The starting design is a nanobody modelled against ribosomal protein S6 from Saccharomycetales yeasts, where it lies across a helix and the neighbouring strand.

Target sequence: MLYEIVGIARAVGKETATKETIEVLKTIGKQIIDNRGVVRDIKSWGIRPLPKIMKKHGDSYLYGSFFYLKFDASPGVQSEISRILRVDRRMIRSTVVKLGGESLKNTM

Starting nanobody sequence: QVQLQESGGGLVQAGGSLRLSCAASGSFIRVLFMGWYRQAPGKQRELVAHSFNDGGTVYADSVKGRFTISRDNAKNTVYLQMNSLKPEDTAVYYCNADAVMSGRKLKEYWGQGTQVTVSS

Numbering runs sequentially along each chain, without an antibody scheme. Every structure and binding effect here is a computational prediction, with no experimental measurement behind it.

On the target's helix, the binder's framework residue Leu47 rests against Thr18 and Ile22, and its Asp61 forms a salt bridge with Lys14. The binder's CDR3 meets target Lys26 through Asn96, Asp98 and Glu108, and reaches Lys30 and Asp34 farther along. Binder Phe33 in CDR1 and Phe52 in CDR2 span helix and strand, both touching target Ile42. Each design below is built from, and compared with, the best so far, called the incumbent.

Do V58T in CDR2 and L106A in CDR3 bring about stronger predicted binding than the starting design has?

Result: No, predicted binding weakens greatly, and no reliable pose emerges. Binder Val58 only grazes target Thr18, Ile22 and Ser44, whereas Leu106 lies against target Lys30 and makes backbone hydrogen bonds to Lys30 and Asp34. Alanine offers much less surface and threonine adds polarity, so either could be responsible.

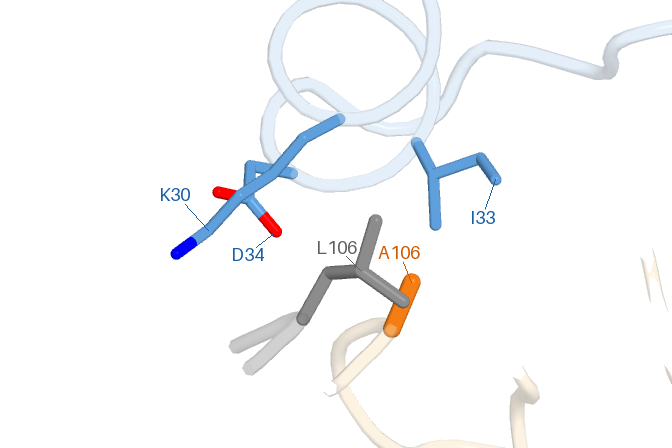
L106A near target Lys30, Ile33 and Asp34, with the old side chain gray, the new one orange and target residues blue. Dashes in these pictures mark polar contacts in a single prediction; the text goes by what most predictions agree on, which may be fewer bonds.

Does K105R, in CDR3, leave modelled binding intact?

Result: No, it impairs predicted binding, and the pose becomes uncertain. Binder Lys105 sits against target Asp34. Arginine keeps the positive charge that should suit this neighbour, so the contacts do not explain the loss.

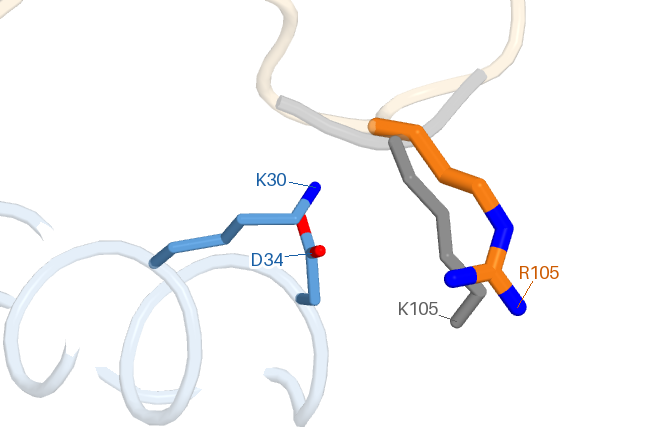
K105R near target Lys30 and Asp34.

Suppose someone swapped in F52L and N53L, both in CDR2. Would that be an upgrade for predicted binding?

Result: Yes, a predicted upgrade, and this design becomes the incumbent. Binder position 52 keeps target Ile42 and trades Leu25 for Lys43. Where Asn53 only brushed target Val39, Leu53 settles against Val39, Arg40 and Ile42, although binder Leu47 loses Ile22. Better nonpolar coverage of the strand is a plausible reason, with neither substitution earning sole credit.

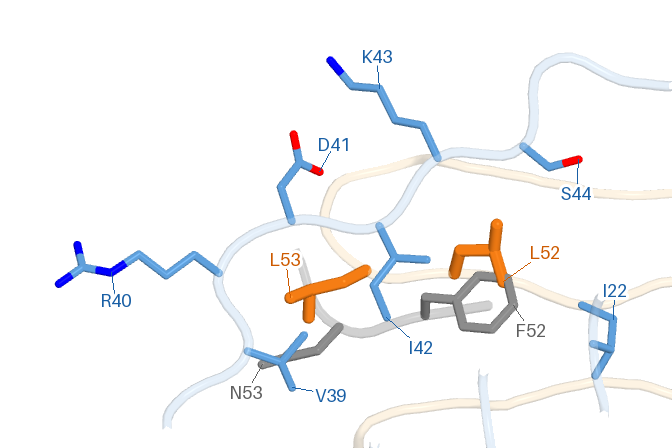
F52L and N53L with target Ile22 and the stretch from Val39 to Ser44.

Is the design with F33Y in CDR1 and D54R in CDR2 a predicted gain, a loss or neutral for binding?

Result: A large predicted loss, with no dependable pose. Binder Phe33 nestles against target Leu25, Lys26 and Ile42, a largely nonpolar setting that may not accept a hydroxyl. Replacing binder Asp54 removes a like charge near target Asp41, but arginine also adds bulk. The two effects cannot be separated.

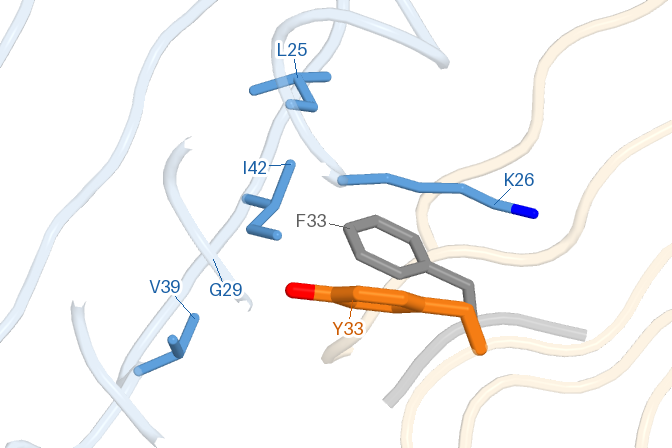
F33Y among target Leu25, Lys26, Gly29, Val39 and Ile42.

Does I29F, in CDR1, bring about stronger predicted binding than the incumbent's?

Result: Yes, stronger binding is predicted, and Phe29 is carried forward. Neither side chain makes lasting contact with the target. Elsewhere, binder Arg104 now lies against target Arg36, despite their like charges. The benefit may come indirectly through loop shape, but the contacts leave it unexplained.

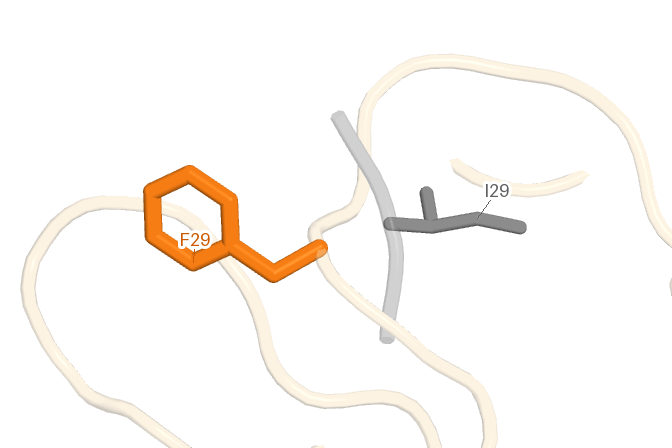
I29F, with no target residue close enough to draw.

Does E108W, in CDR3, preserve computed binding?

Result: No, it severely impairs computed binding, and no trustworthy pose is found. Binder Glu108 forms a salt bridge with target Lys26. Tryptophan cannot supply that charge and needs much more room, either of which could account for the drop.

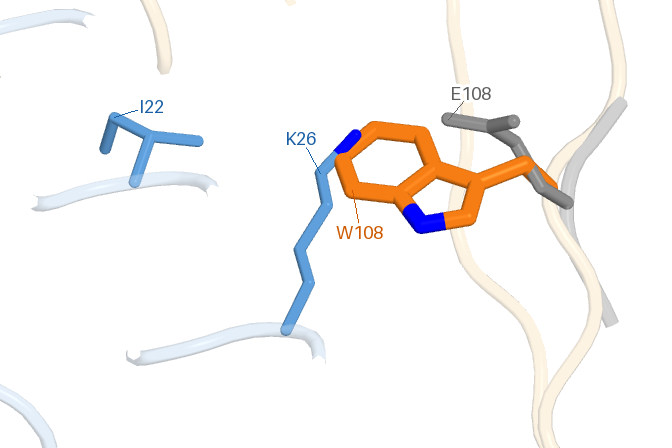
E108W laid onto the earlier design's pose, near target Ile22 and Lys26.

Suppose someone swapped in L52Y in CDR2 and L106Y in CDR3. Would modelled binding get an upgrade?

Result: No, a steep predicted downgrade. Binder Tyr52 adds target Ile22, Leu25 and Ser44 to its neighbours, and Tyr106 adds Gly29. However, the backbone hydrogen bond from position 106 to target Lys30 disappears, binder Leu53 loses Val39 and Ile42, and binder Lys105 leaves Asp34. The larger rings may gain their contacts by displacing more useful ones.

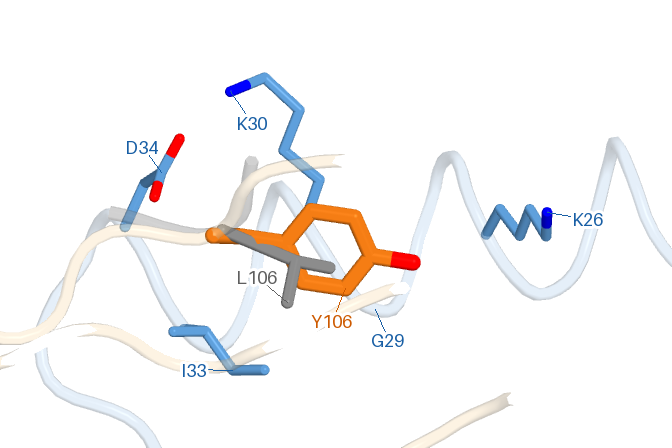
L106Y beside target Lys26, Gly29, Lys30, Ile33 and Asp34.

How should the design with L52F and L106D be labelled for predicted binding: gain, loss or neutral?

Result: Loss, and a large one, with no convincing modelled pose. Binder position 52 reverts to its original phenylalanine, while Leu106, which covers target Lys30 and Ile33, becomes a short acid. Aspartate might pair with Lys30, but it would cover Ile33 poorly and sit near target Asp34. The reversion may also contribute.

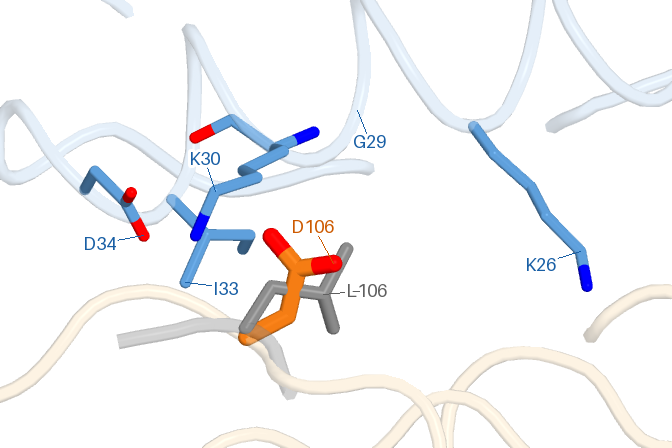
L106D laid onto the earlier design's pose, near target Lys26, Gly29, Lys30, Ile33 and Asp34.

Do R30S in CDR1 and R104N in CDR3 bring about stronger computed binding?

Result: No; computed binding roughly matches the incumbent's, and neither is kept. Binder Asn104 retains contact with target Arg36 without the like charge. Meanwhile, Ser30 gives up the arginine's faint touch on target Val39, and binder Lys105 loses Asp34. These small effects may cancel, or each may matter little.

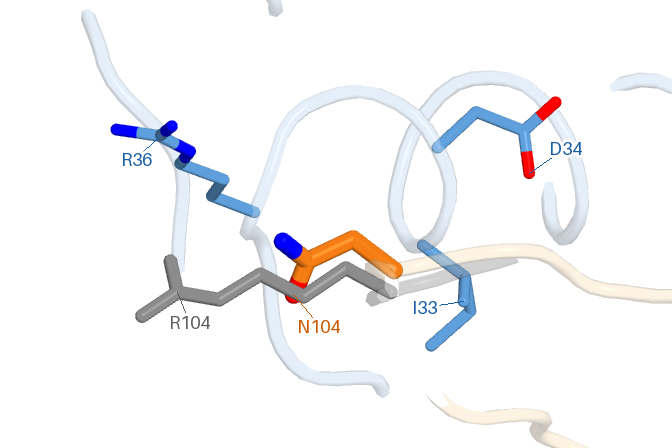
R104N near target Ile33, Asp34 and Arg36.

Does G56S, in CDR2, leave predicted binding intact?

Result: Yes, and it improves predicted binding, giving a new incumbent. Binder Gly56 has no stable target contact, whereas Ser56 rests on target Lys43 and hydrogen-bonds to the backbone of Ser44. Binder Leu52 also reaches Ser44, and binder Asp54 meets target Asp41. A small hydroxyl side chain seems well suited to the strand's available backbone groups.

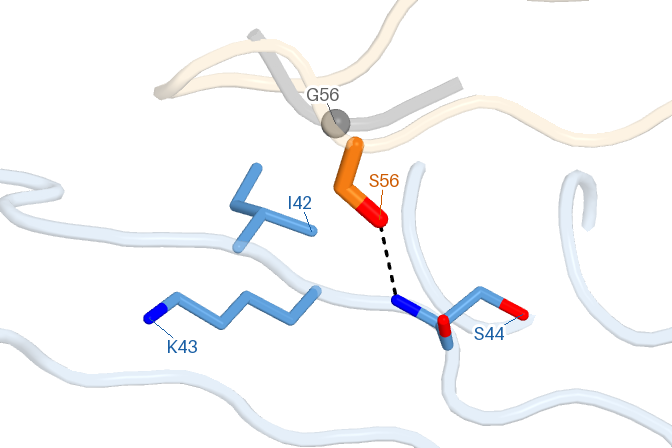
G56S beside target Ile42, Lys43 and Ser44.

Suppose someone swapped in D98E, in CDR3. Would that be a predicted upgrade for binding?

Result: No, a predicted downgrade. Binder Glu98 keeps the packing and salt bridge with target Lys26, and binder Tyr37 even adds a hydrogen bond to that lysine. The contacts do not show a cause, though the longer, more flexible acid may fit less well.

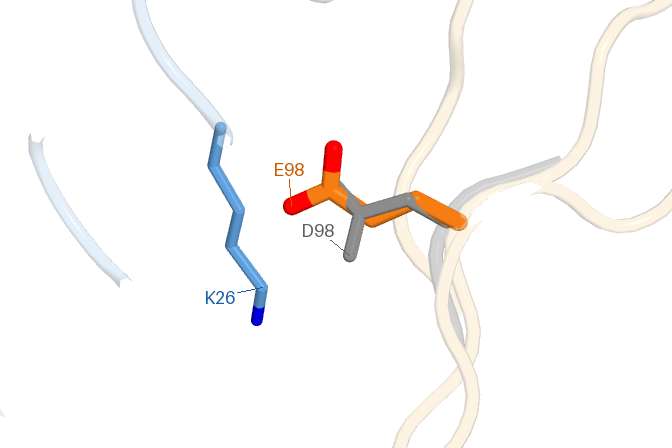
D98E with target Lys26.

Do L32I in CDR1 and Y59Q in CDR2 amount to a gain, a loss or no change in modelled binding?

Result: Neutral in the prediction, so the incumbent stays. Binder position 32 shifts from target Val39 and Ile42 to Ile33, and Gln59 makes a backbone hydrogen bond with target Thr18, which tyrosine merely skimmed. Binder Asp54 leaves Asp41 for Lys43 and the backbone of Ile42, while Ser56 loses its packing on Lys43. The rearrangement looks like an even trade.

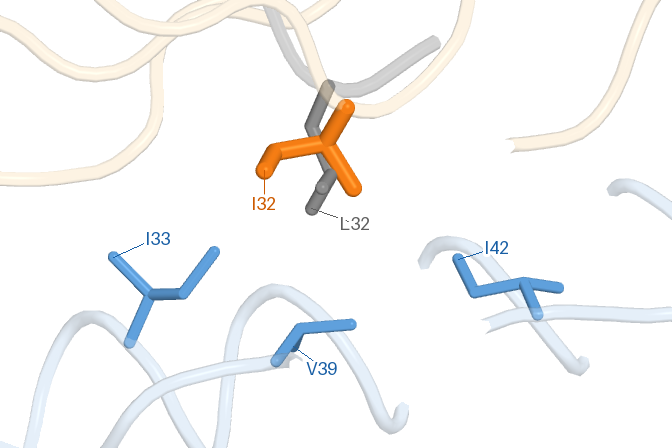
L32I near target Ile33, Val39 and Ile42.

Do D54G in CDR2 and R104N in CDR3 bring about stronger predicted binding?

Result: Yes, stronger binding is predicted, and both are carried forward. Binder Gly54 hardly meets target Asp41, removing an acid from beside an acid. Binder Asn104 still lies against target Arg36, without the positive charge. Relief of repulsion is the likely reason. The earlier neutral design containing R104N hints that D54G matters more, but neither is tested alone.

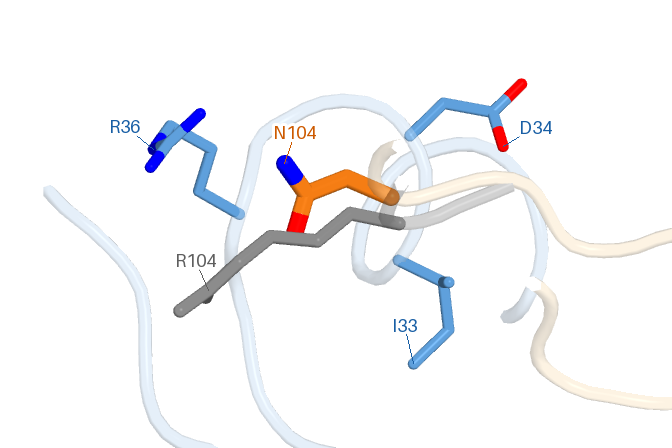
R104N with target Ile33, Asp34 and Arg36.

Do L32F in CDR1 and L106A in CDR3 leave computed binding intact?

Result: No, they badly impair computed binding. Binder Ala106 keeps the backbone hydrogen bonds but loses leucine's packing against target Gly29, Lys30 and Ile33, suggesting those bonds alone are insufficient. Binder Phe32 touches Ile33 instead of Val39 and Ile42. The hold on the strand loosens too: binder Arg30 loses a hydrogen bond to the Val39 backbone, Leu52 leaves Lys43, and Leu53 leaves Arg40. Both substitutions may share the cost.

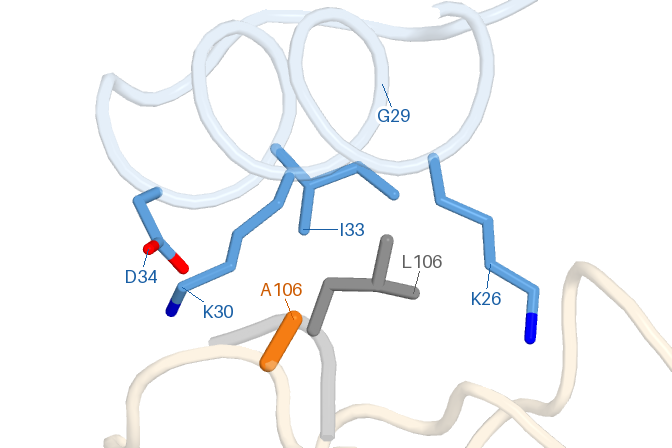
L106A near target Lys26, Gly29, Lys30, Ile33 and Asp34.

Suppose someone swapped in D98N and N104G, both in CDR3. Would that upgrade predicted binding?

Result: No, a predicted downgrade. Binder Asn98 still lies against target Lys26 but cannot form the salt bridge, and Gly104 gives up target Arg36 for a glancing contact with Ile33. Binder Lys105 regains Asp34, apparently too little to compensate.

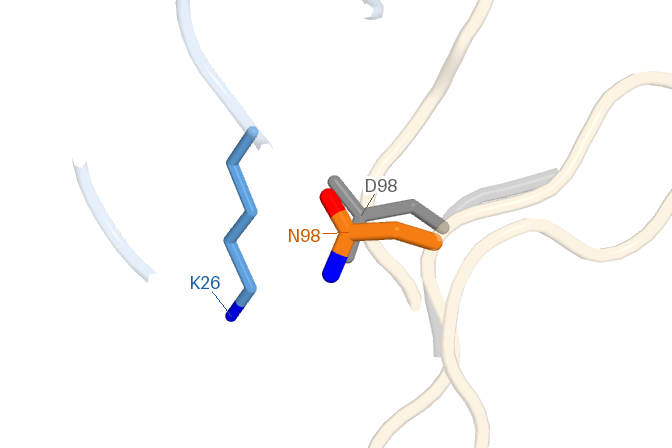
D98N with target Lys26.

Is the design with L53D in CDR2 and N104L in CDR3 a gain, a loss or neutral for computed binding?

Result: A computed loss. Binder Leu53 spans target Val39 through Ile42, whereas Asp53 keeps only Ile42 and brings an acid to the stretch containing Asp41. Binder Leu104 loses target Arg36 and only skims Ile33 and Asp34. Either change could outweigh the renewed contact of binder Lys105 with Asp34 and the easing of repulsion between binder Glu46 and target Glu15.

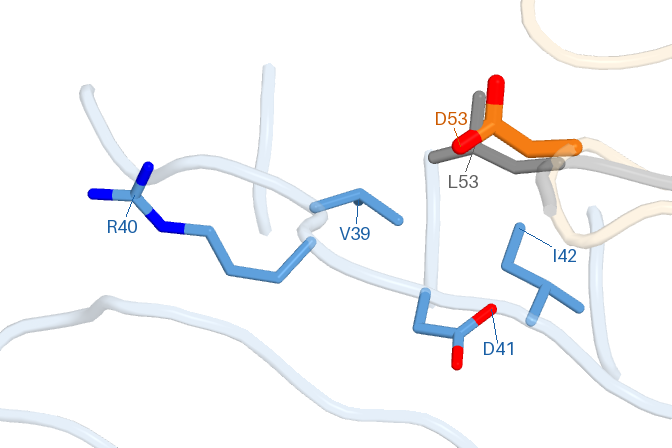
L53D beside target Val39, Arg40, Asp41 and Ile42.

Do L53V and Y59I, both in CDR2, bring about stronger modelled binding?

Result: No; modelled binding is about level with the incumbent's, and neither is adopted. Binder Val53 only lightly touches target Arg40, Asp41 and Ile42, while Ile59 grazes Thr18 as tyrosine did. Leucine's fuller packing therefore seems dispensable here, and staying nonpolar at position 53 may matter more.

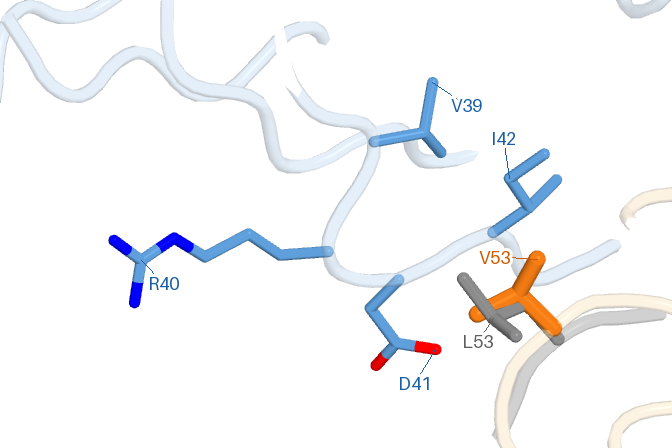
L53V beside target Val39, Arg40, Asp41 and Ile42.

Does Y59L on its own leave predicted binding intact?

Result: Yes, predicted binding is essentially untouched, and the incumbent stays. Binder Leu59, like tyrosine, makes only marginal contact with target Thr18. Together with the glutamine and isoleucine designs, this suggests a tolerant position at the interface's edge.

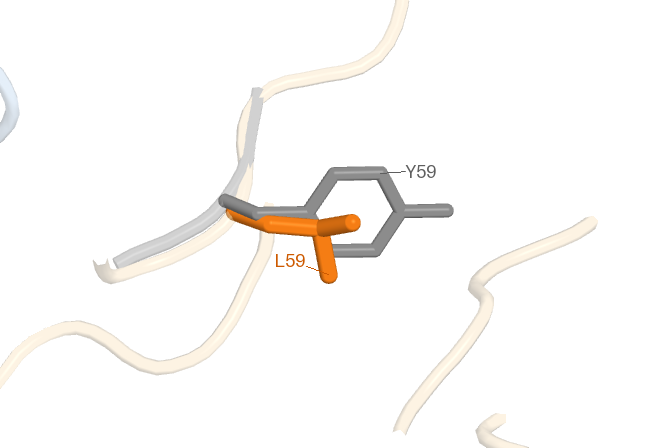
Y59L, with no target residue close enough to draw.

The best design overall carries I29F, F52L, N53L, D54G, G56S and R104N. It is predicted to bind far better than the starting design, and its interface is modelled with confidence.

Final nanobody sequence: QVQLQESGGGLVQAGGSLRLSCAASGSFFRVLFMGWYRQAPGKQRELVAHSLLGGSTVYADSVKGRFTISRDNAKNTVYLQMNSLKPEDTAVYYCNADAVMSGNKLKEYWGQGTQVTVSS

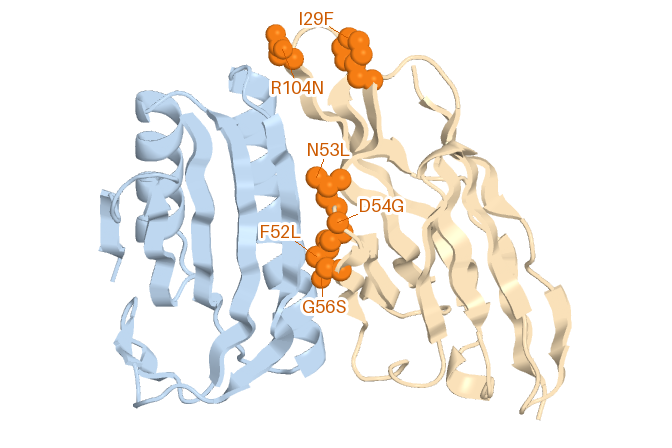
The whole final complex, with the target pale blue, the binder pale orange and side chains that differ from the start as orange spheres.

On the target's strand, the predictions favor nonpolar coverage around Val39 and Ile42, supplied by binder Leu32, Phe33, Leu52 and Leu53. Isoleucine at 32 and valine at 53 appear tolerable. They also favor a serine at binder position 56 to hydrogen-bond with the backbone of target Ser44 and, for unclear reasons, phenylalanine at binder position 29.

On the helix, they favor meeting target Lys26 with binder Asp98 and Glu108, supported by Asn96, and keeping binder Leu106 against target Gly29, Lys30 and Ile33. Every design replacing that leucine fares far worse, although each carries a second substitution. Binder position 59 seems free to vary.

The predictions lean against like charges facing target Asp41 and Arg36, where glycine at binder position 54 and asparagine at 104 do well together. They also discourage an acid at 53, removing either acid that pairs with Lys26, and new aromatic bulk in the packed centre. Even the conservative D98E and K105R lower predicted binding, so this target appears to want the right shape as well as the right charge.